User: What are we starting from, and how does the binder sit?

The target, 4-amino-4-deoxychorismate lyase from Bacteroidota: MSKPRFIETIKVKDGSFCNLSLHSRRAIRTSEIHFGVSLNFDIPTDIIPMDMRIGIVKCRILYSDTVESITFEPYRFRPITNLALVYDNDIDYTYKSEDRSRLQSLVSQKGNCDEILIVKNGYITDTSYSNIVLENSEGLFTPSTPLLAGIKRQLLIDAGTIIEKDIRVDDLHRYSRAYLINAMIDLDDNVGVSSTNVF

The starting minibinder: RDRWERLRLDDDELRRVLRRFGISFRRVDPDDDDRRYDDDDPDRRPRPRLVLTFRPPPGVEGGPGYYEYTFKLIQALLAARRR

The predicted pose of the binder on its target:
Amino acid sequence: MSKPRFIETIKVKDGSFCNLSLHSRRAIRTSEIHFGVSLNFDIPTDIIPMDMRIGIVKCRILYSDTVESITFEPYRFRPITNLALVYDNDIDYTYKSEDRSRLQSLVSQKGNCDEILIVKNGYITDTSYSNIVLENSEGLFTPSTPLLAGIKRQLLIDAGTIIEKDIRVDDLHRYSRAYLINAMIDLDDNVGVSSTNVF
Amino acid sequence: RDRWERLRLDDDELRRVLRRFGISFRRVDPDDDDRRYDDDDPDRRPRPRLVLTFRPPPGVEGGPGYYEYTFKLIQALLAARRR
Repeated sequence: MSKPRFIETIKVKDGSFCNLSLHSRRAIRTSEIHFGVSLNFDIPTDIIPMDMRIGIVKCRILYSDTVESITFEPYRFRPITNLALVYDNDIDYTYKSEDRSRLQSLVSQKGNCDEILIVKNGYITDTSYSNIVLENSEGLFTPSTPLLAGIKRQLLIDAGTIIEKDIRVDDLHRYSRAYLINAMIDLDDNVGVSSTNVF
Repeated sequence: RDRWERLRLDDDELRRVLRRFGISFRRVDPDDDDRRYDDDDPDRRPRPRLVLTFRPPPGVEGGPGYYEYTFKLIQALLAARRR
């Protein structure tokens, strides 16, 4: 483990990569910062297994200064019905590292809940694997304080669908529902919980 | 006519050719795989998956040039096989 490794998770829908160029741009930034190389993913669709070209498939790329592995796996949403609030003011997950030991330590605190919601310096951030979107009567809001600036999050911000907001843990009661979003999960997939199920 | 259209590479032949260029692929049975969950879903049970691994052969420099070459090679071999 002498060399840090990073991950890109890319949705494959019906045999096509979703947002591959955005994932590649993030990988370029990460590889430039950590290794001084420009690692541009130009993955041909032919590499997608023939038996994984219908429906939703997760493509996971593990990389350092080079691509080390590519994994294809059929994807189904994990049922999430509640969230446990966990607190960590020192967590840093700015780059999508393969090393998730700090995140896994927080996940161990979830108790009987399905997933965690991480609070940093009194502000809502991310779950262990997603950004979050909070709904109230005025619209859809995402924390301006994510741990990881997800590609799906940015796309929804740019489209005007969600609005960045400083969201304190004490203000959660002002929202009715929390949605989980990431490269594999769109808002329309309706993965989320009532705010009364955040503990 | 393309000679790959007359010769079909089976998985063993494809695997042997790719390994000479530092590429291996394997299908992982979920019963044998409980270690490398995706970071986006750490509690999800593993499913059947395909893994490609890239290791430059001795004397070959890794990095962007290597994987760009290997992607083109994979694409060409798969195109020939599918015919």

Model: The binder's second strand pairs with a target strand, its Leu50, Leu52 and Phe54 making backbone hydrogen bonds to target Phe72, Ile70 and Glu68. Its third helix lies along the target's stretch from Val37 to Ile47, and an aspartate-rich loop reaches target Arg78, Lys96 and Lys110. All structures and binding effects here are computed, not measured.

User: What would you expect from L50K?

Model: Much weaker predicted binding, with no reliable pose. The binder's Leu50 rests against target Pro49, and a charged lysine probably suits that nonpolar spot poorly.

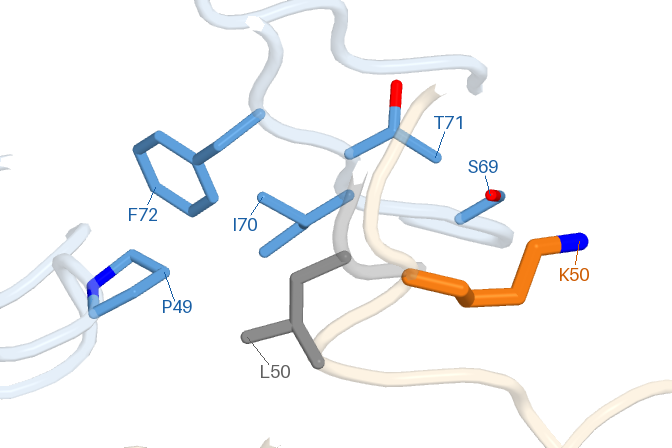
L50K near target Pro49 and Phe72, with the old side chain gray, the new one orange and target residues blue. The close-ups each come from a single predicted structure, whose polar contacts are dashed; the description keeps to bonds found in a majority of the models.

User: How does D41Y/R49Q/Y67S alter recognition?

Model: Predicted recognition worsens sharply, and the pose becomes uncertain. In the current lead, loop residue Asp41 forms a salt bridge with target Arg78, strand residue Arg49 touches target Thr71 and Glu73, and helical Tyr67 covers target Leu39, Asn40 and Val67. Losing either charge or the ring could be responsible.

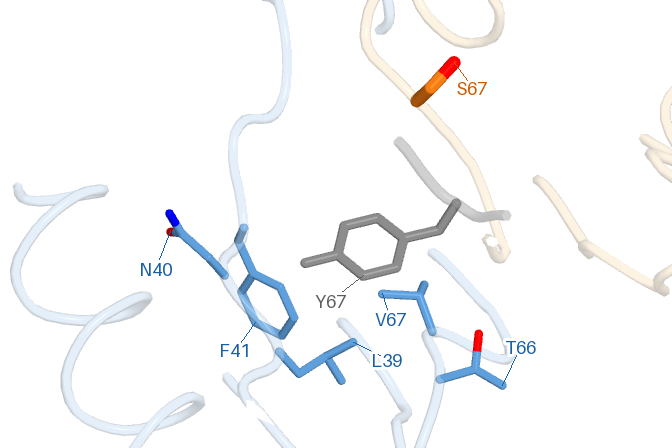
Y67S laid onto the earlier pose, near target Leu39, Asn40 and Val67.

User: Does binding survive L52S intact?

Model: No, it is predicted to weaken greatly, with no dependable placement. The binder's Leu52 nestles against target Ile47 and Phe72. Small, polar serine presumably leaves that hydrophobic patch unfilled.

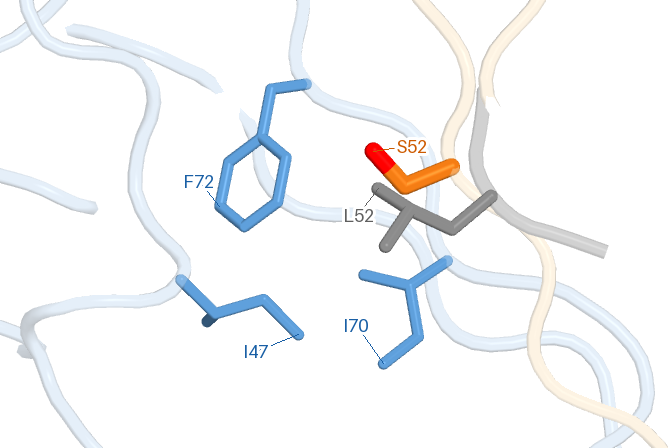
L52S laid onto the earlier pose, near target Ile47, Ile70 and Phe72.

User: If R27G/R47L/F54W were the only difference from the current lead, would binding stay the same?

Model: No, predicted binding decreases. Gly27 loses the first strand's salt bridge to target Asp51, and loop residue Leu47 gives up a backbone hydrogen bond to target Glu73. The pose shifts, with Trp54 pairing with target Ile70 instead of Glu68. The larger ring may displace the strand, but it is not tested alone here.

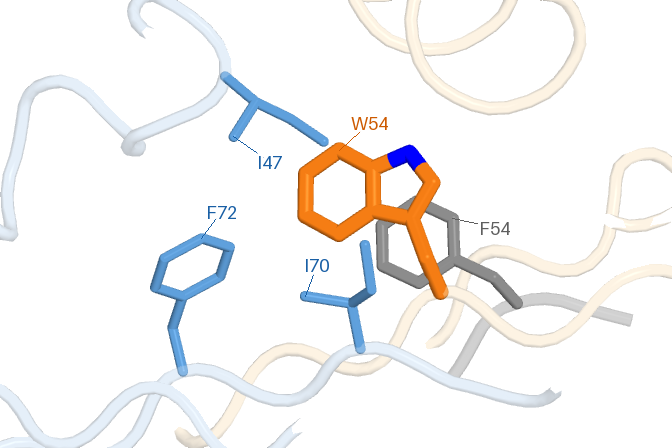
F54W near target Ile47, Ile70 and Phe72, with the old binder laid onto the new pose.

User: Does R27D/F71Y/R82A outperform the current lead?

Model: No, it is predicted to fall far behind and has no convincing pose. The binder's Arg27 and Arg82 pair with target Asp51 and Asp46, and the mutations reverse one charge and remove the other. Helical Phe71, which lies against target Ile43, Pro44 and Ile47, gains a hydroxyl. The effects cannot be separated.

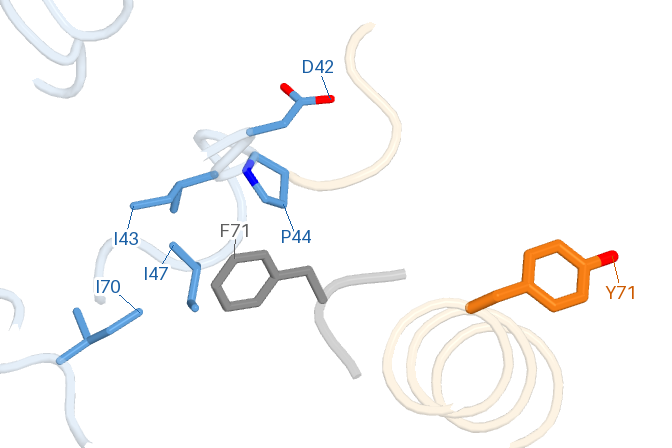
F71Y laid onto the earlier pose, near target Ile43, Pro44 and Ile47.

User: What should I expect from D39P/R44P/L52I?

Model: Roughly unchanged predicted binding. In the binder's loop, Pro39 gains a backbone hydrogen bond to target Arg100, Pro44 has no lasting contact, and Asp41 trades target Arg78 for Lys58. Ile52 keeps its strand pairing and touches target Ile47, but loses Phe72. Gains and losses may cancel.

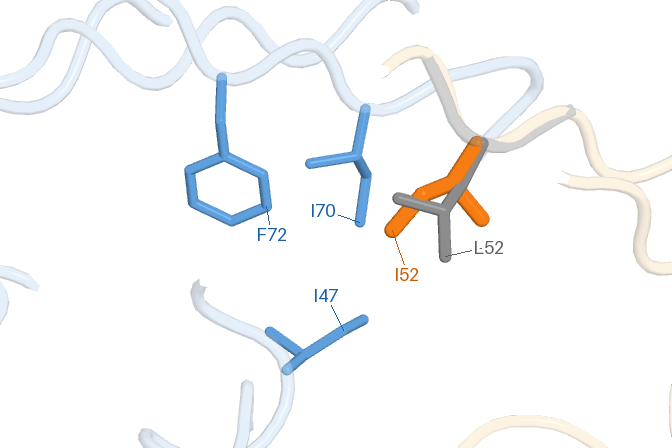
L52I near target Ile47, Ile70 and Phe72.

User: What does F54M do to recognition?

Model: It becomes far worse in the prediction. The binder's Phe54 covers target Val67, Glu68 and Ile70, whereas Met54 moves toward Phe72 and pairs with Ile70. The pose shifts and the loop's salt bridges to target Arg78 disappear. Flexible methionine seems unable to hold the strand in place as the flat ring does.

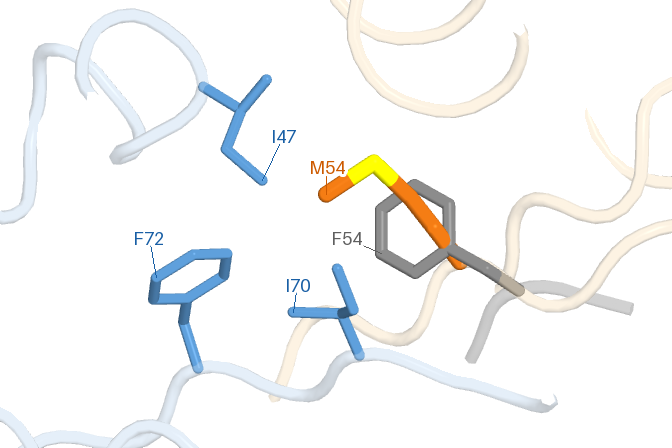
F54M near target Ile47, Ile70 and Phe72, with the old binder laid onto the new pose.

User: Does binding hold up under R47Q?

Model: Yes, and it is predicted to improve, making this the current lead. The binder's Arg47 sits near target Arg76, another positive charge. Neutral Gln47 keeps the backbone hydrogen bond to target Glu73 and adds contact with Pro74. Relief of repulsion plausibly outweighs the salt bridge lost between binder Asp43 and target Arg78.

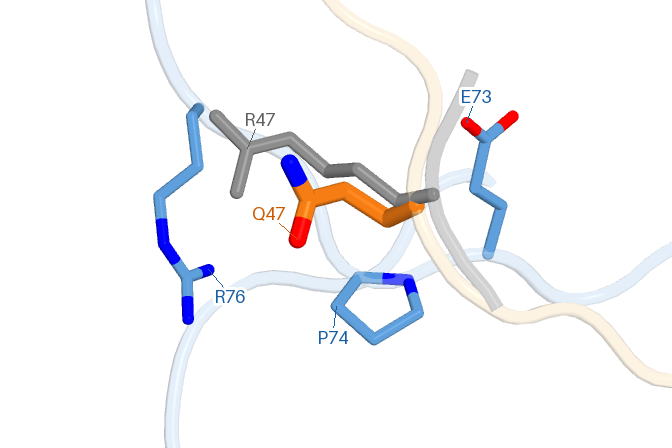
R47Q near target Glu73, Pro74 and Arg76.

User: With Y37V/D38F/R82L added, would binding remain the same?

Model: Yes, about the same is predicted, so these mutations are not kept. In the loop, Val37 loses the tyrosine's contact with target Gln104, while Phe38 retains a backbone hydrogen bond to target Arg60. Arg82 already has no persistent partner in the current lead, so leucine there probably costs little.

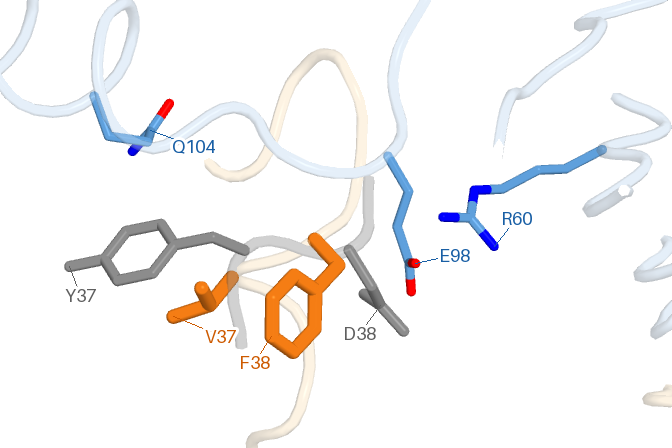
D38F and Y37V near target Arg60, Glu98 and Gln104.

User: Is Q47F/P48R/T53G ahead of the current lead?

Model: No, predicted binding is far weaker, with no trustworthy pose. The binder's Gln47 lies against target Glu73, Pro74 and Arg76, while Pro48 and Thr53 only graze the target. Replacing proline and introducing glycine could loosen the pairing strand and its approach, though the bulky Phe47 may also matter.

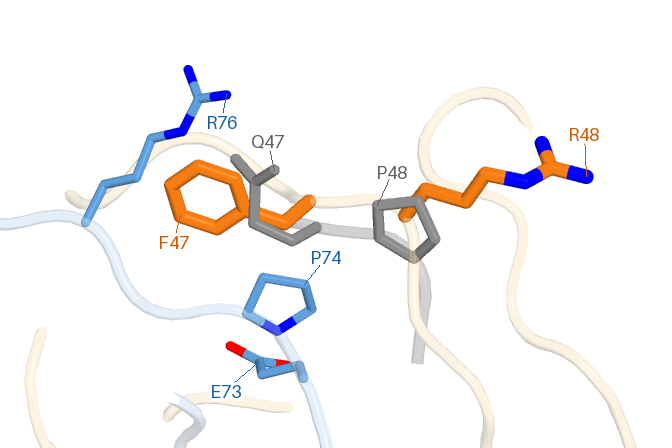
Q47F and P48R near target Glu73, Pro74 and Arg76.

User: What would you expect with R44K/P46V/P64G?

Model: Weaker predicted binding. Lys44 lacks the arginine's salt bridge to target Glu73, although it hydrogen-bonds to the backbone of target Arg76. Val46 remains peripheral, and helical Gly64 loses the proline's contact with target Val37. Binder Asp40 also lets go of target Lys96. No single cause stands out.

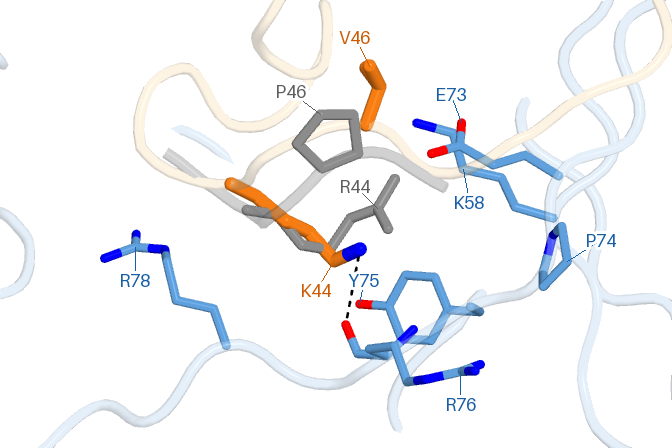
R44K and P46V near target Glu73, Tyr75, Arg76 and Arg78.

User: How does Q75R affect recognition?

Model: Predicted recognition is essentially unchanged, and the current lead stays. Helical Arg75 keeps the contact with target Pro44 and adds a salt bridge to target Asp46. Such pairs often gain little when water competes for both charges, which may apply here.

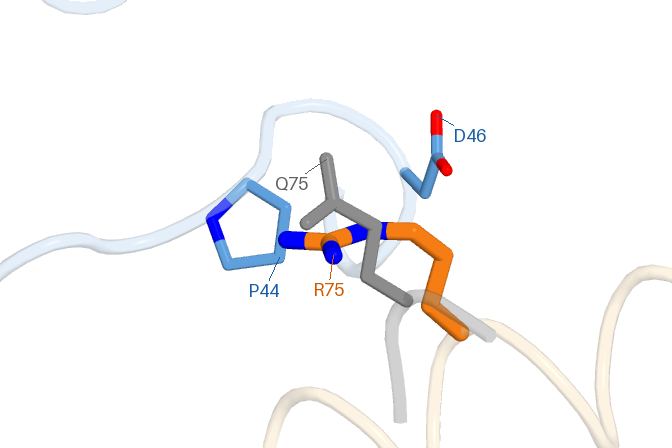
Q75R near target Pro44 and Asp46.

User: Does binding come through D39P intact?

Model: Yes, it is predicted to be about level, so Asp39 stays. Proline rests on target Arg60, giving up both attraction to target Lys58 and repulsion from Glu73. Binder Asp38 and Asp40 take over Lys58, suggesting that neighbouring aspartates can substitute for one another.

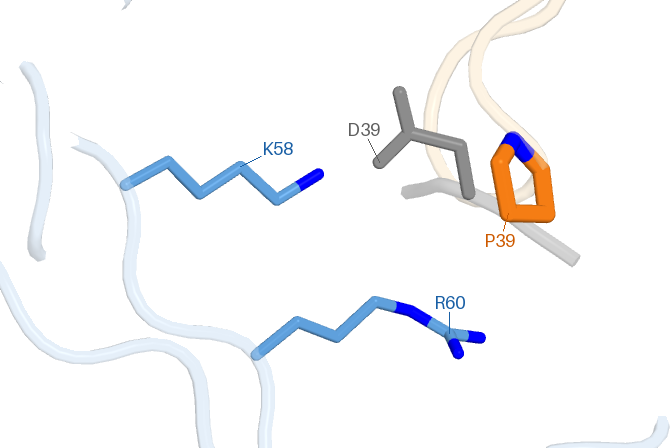
D39P near target Lys58 and Arg60.

User: With F54W as the only difference, would binding be unchanged?

Model: No, predicted binding drops steeply. Trp54 touches target Ile47 and Ile70 but loses Val67 and the backbone pairing with Glu68. The pose shifts again, as it does with methionine, which suggests this site needs phenylalanine's particular size and shape.

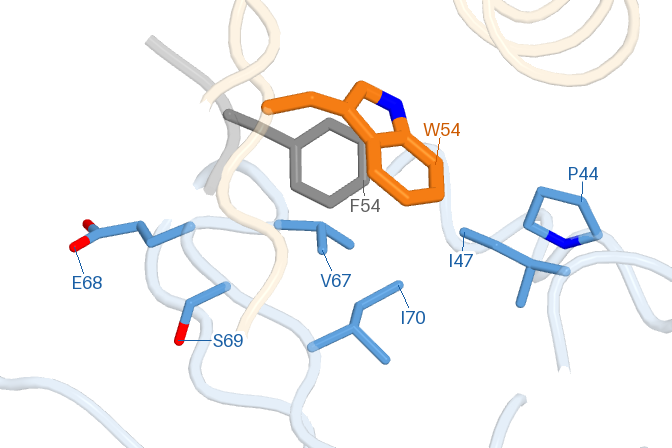
F54W near target Ile47, Val67, Glu68 and Ile70.

User: Does L52Q/Y67F/Q75M beat the current lead?

Model: No, it is predicted to do far worse, with no credible pose. Gln52 brings a polar amide to a position facing target Ile47 and Ile70. Phe67 lacks the hydroxyl that can bond to the backbone of target Asn40, and Met75 changes the side chain beside target Pro44. The serine result makes Gln52 a suspect, without proving it.

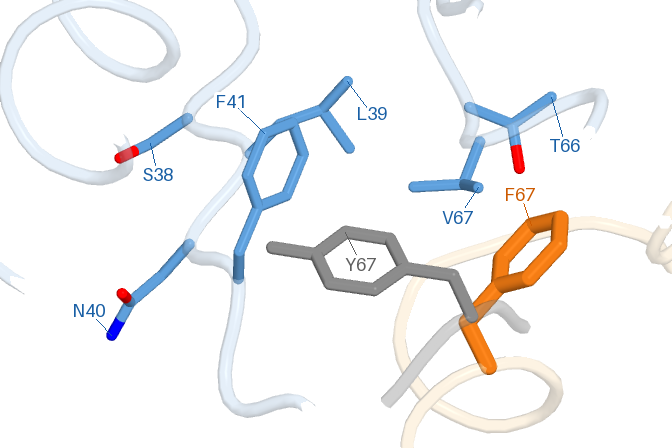
Y67F laid onto the earlier pose, near target Leu39, Asn40 and Val67.

User: What do you expect from T53R/P64L/F71Y?

Model: Stronger predicted binding, and this becomes the current lead. The mutated residues' own contacts do not explain it. Binder Arg53 only brushes target Glu68 and Ser69, Leu64 leaves target Val37, and Tyr71 loses the phenylalanine's hydrophobic contacts. Elsewhere, binder Arg8 gains a hydrogen bond to the backbone of target Gly15. A broader rearrangement may help, but no single mutation can be credited.

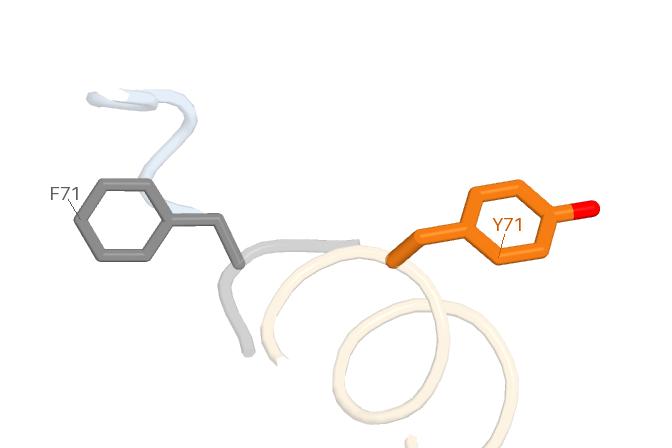
F71Y with the old binder laid onto the new pose, where no target residue is close enough to be drawn.

User: How does L52I change recognition now?

Model: Predicted recognition worsens, so Leu52 stays. Ile52 retains target Ile47 and the backbone bond to Ile70 but again loses Phe72, and binder Arg8 loses its bond to target Gly15. Isoleucine branches nearer the backbone and probably fits less well. The companion mutations or the different background may mask that in the earlier trial.

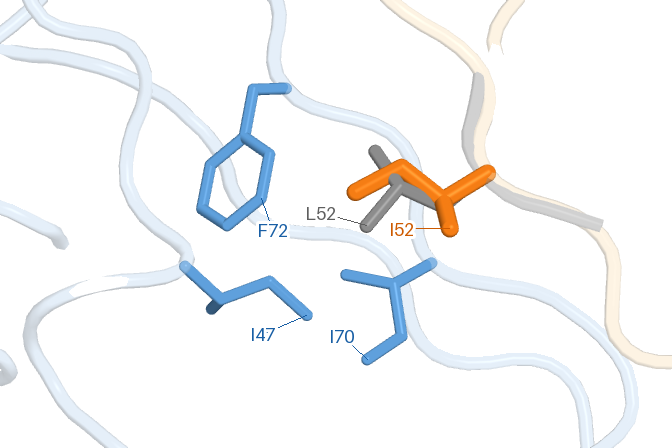
L52I near target Ile47, Ile70 and Phe72.

User: Which design is best overall, and what does this target want?

Model: The best carries R47Q/T53R/P64L/F71Y, with a confidently modelled interface and better predicted binding than the start.

Its sequence: RDRWERLRLDDDELRRVLRRFGISFRRVDPDDDDRRYDDDDPDRRPQPRLVLRFRPPPGVEGGLGYYEYTYKLIQALLAARRR

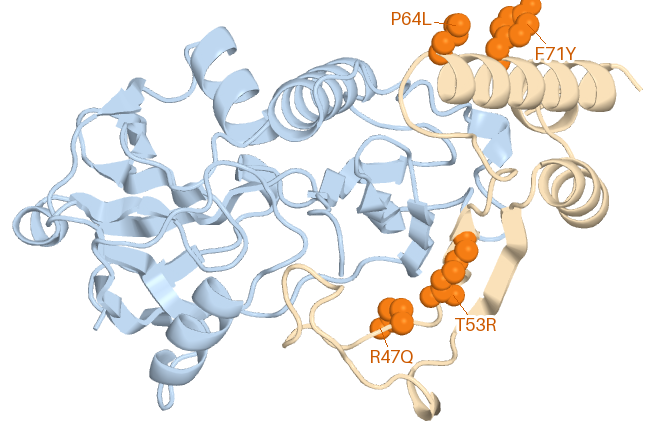
The whole final complex, with the target pale blue, the binder pale orange and side chains that differ from the start as orange spheres.

The predictions favor a paired strand with closely fitted hydrophobic side chains: binder Leu50 on target Pro49, Leu52 on Ile47 and Phe72, and Phe54 on Val67 and Ile70. Just before that strand, they prefer neutral Gln47 to arginine beside target Arg76.

The best model also keeps binder Tyr67 against target Asn40, Arg27 paired with target Asp51, Arg44 with target Glu73, and an acidic loop facing the target's lysines and arginines. The individual worth of these is less certain, and binder positions 39 and 75 tolerate the changes tried alone.

The predictions argue against lysine at binder position 50, polar residues at 52 and, less firmly, isoleucine there. They also disfavor methionine or tryptophan at 54, both of which shift the pose.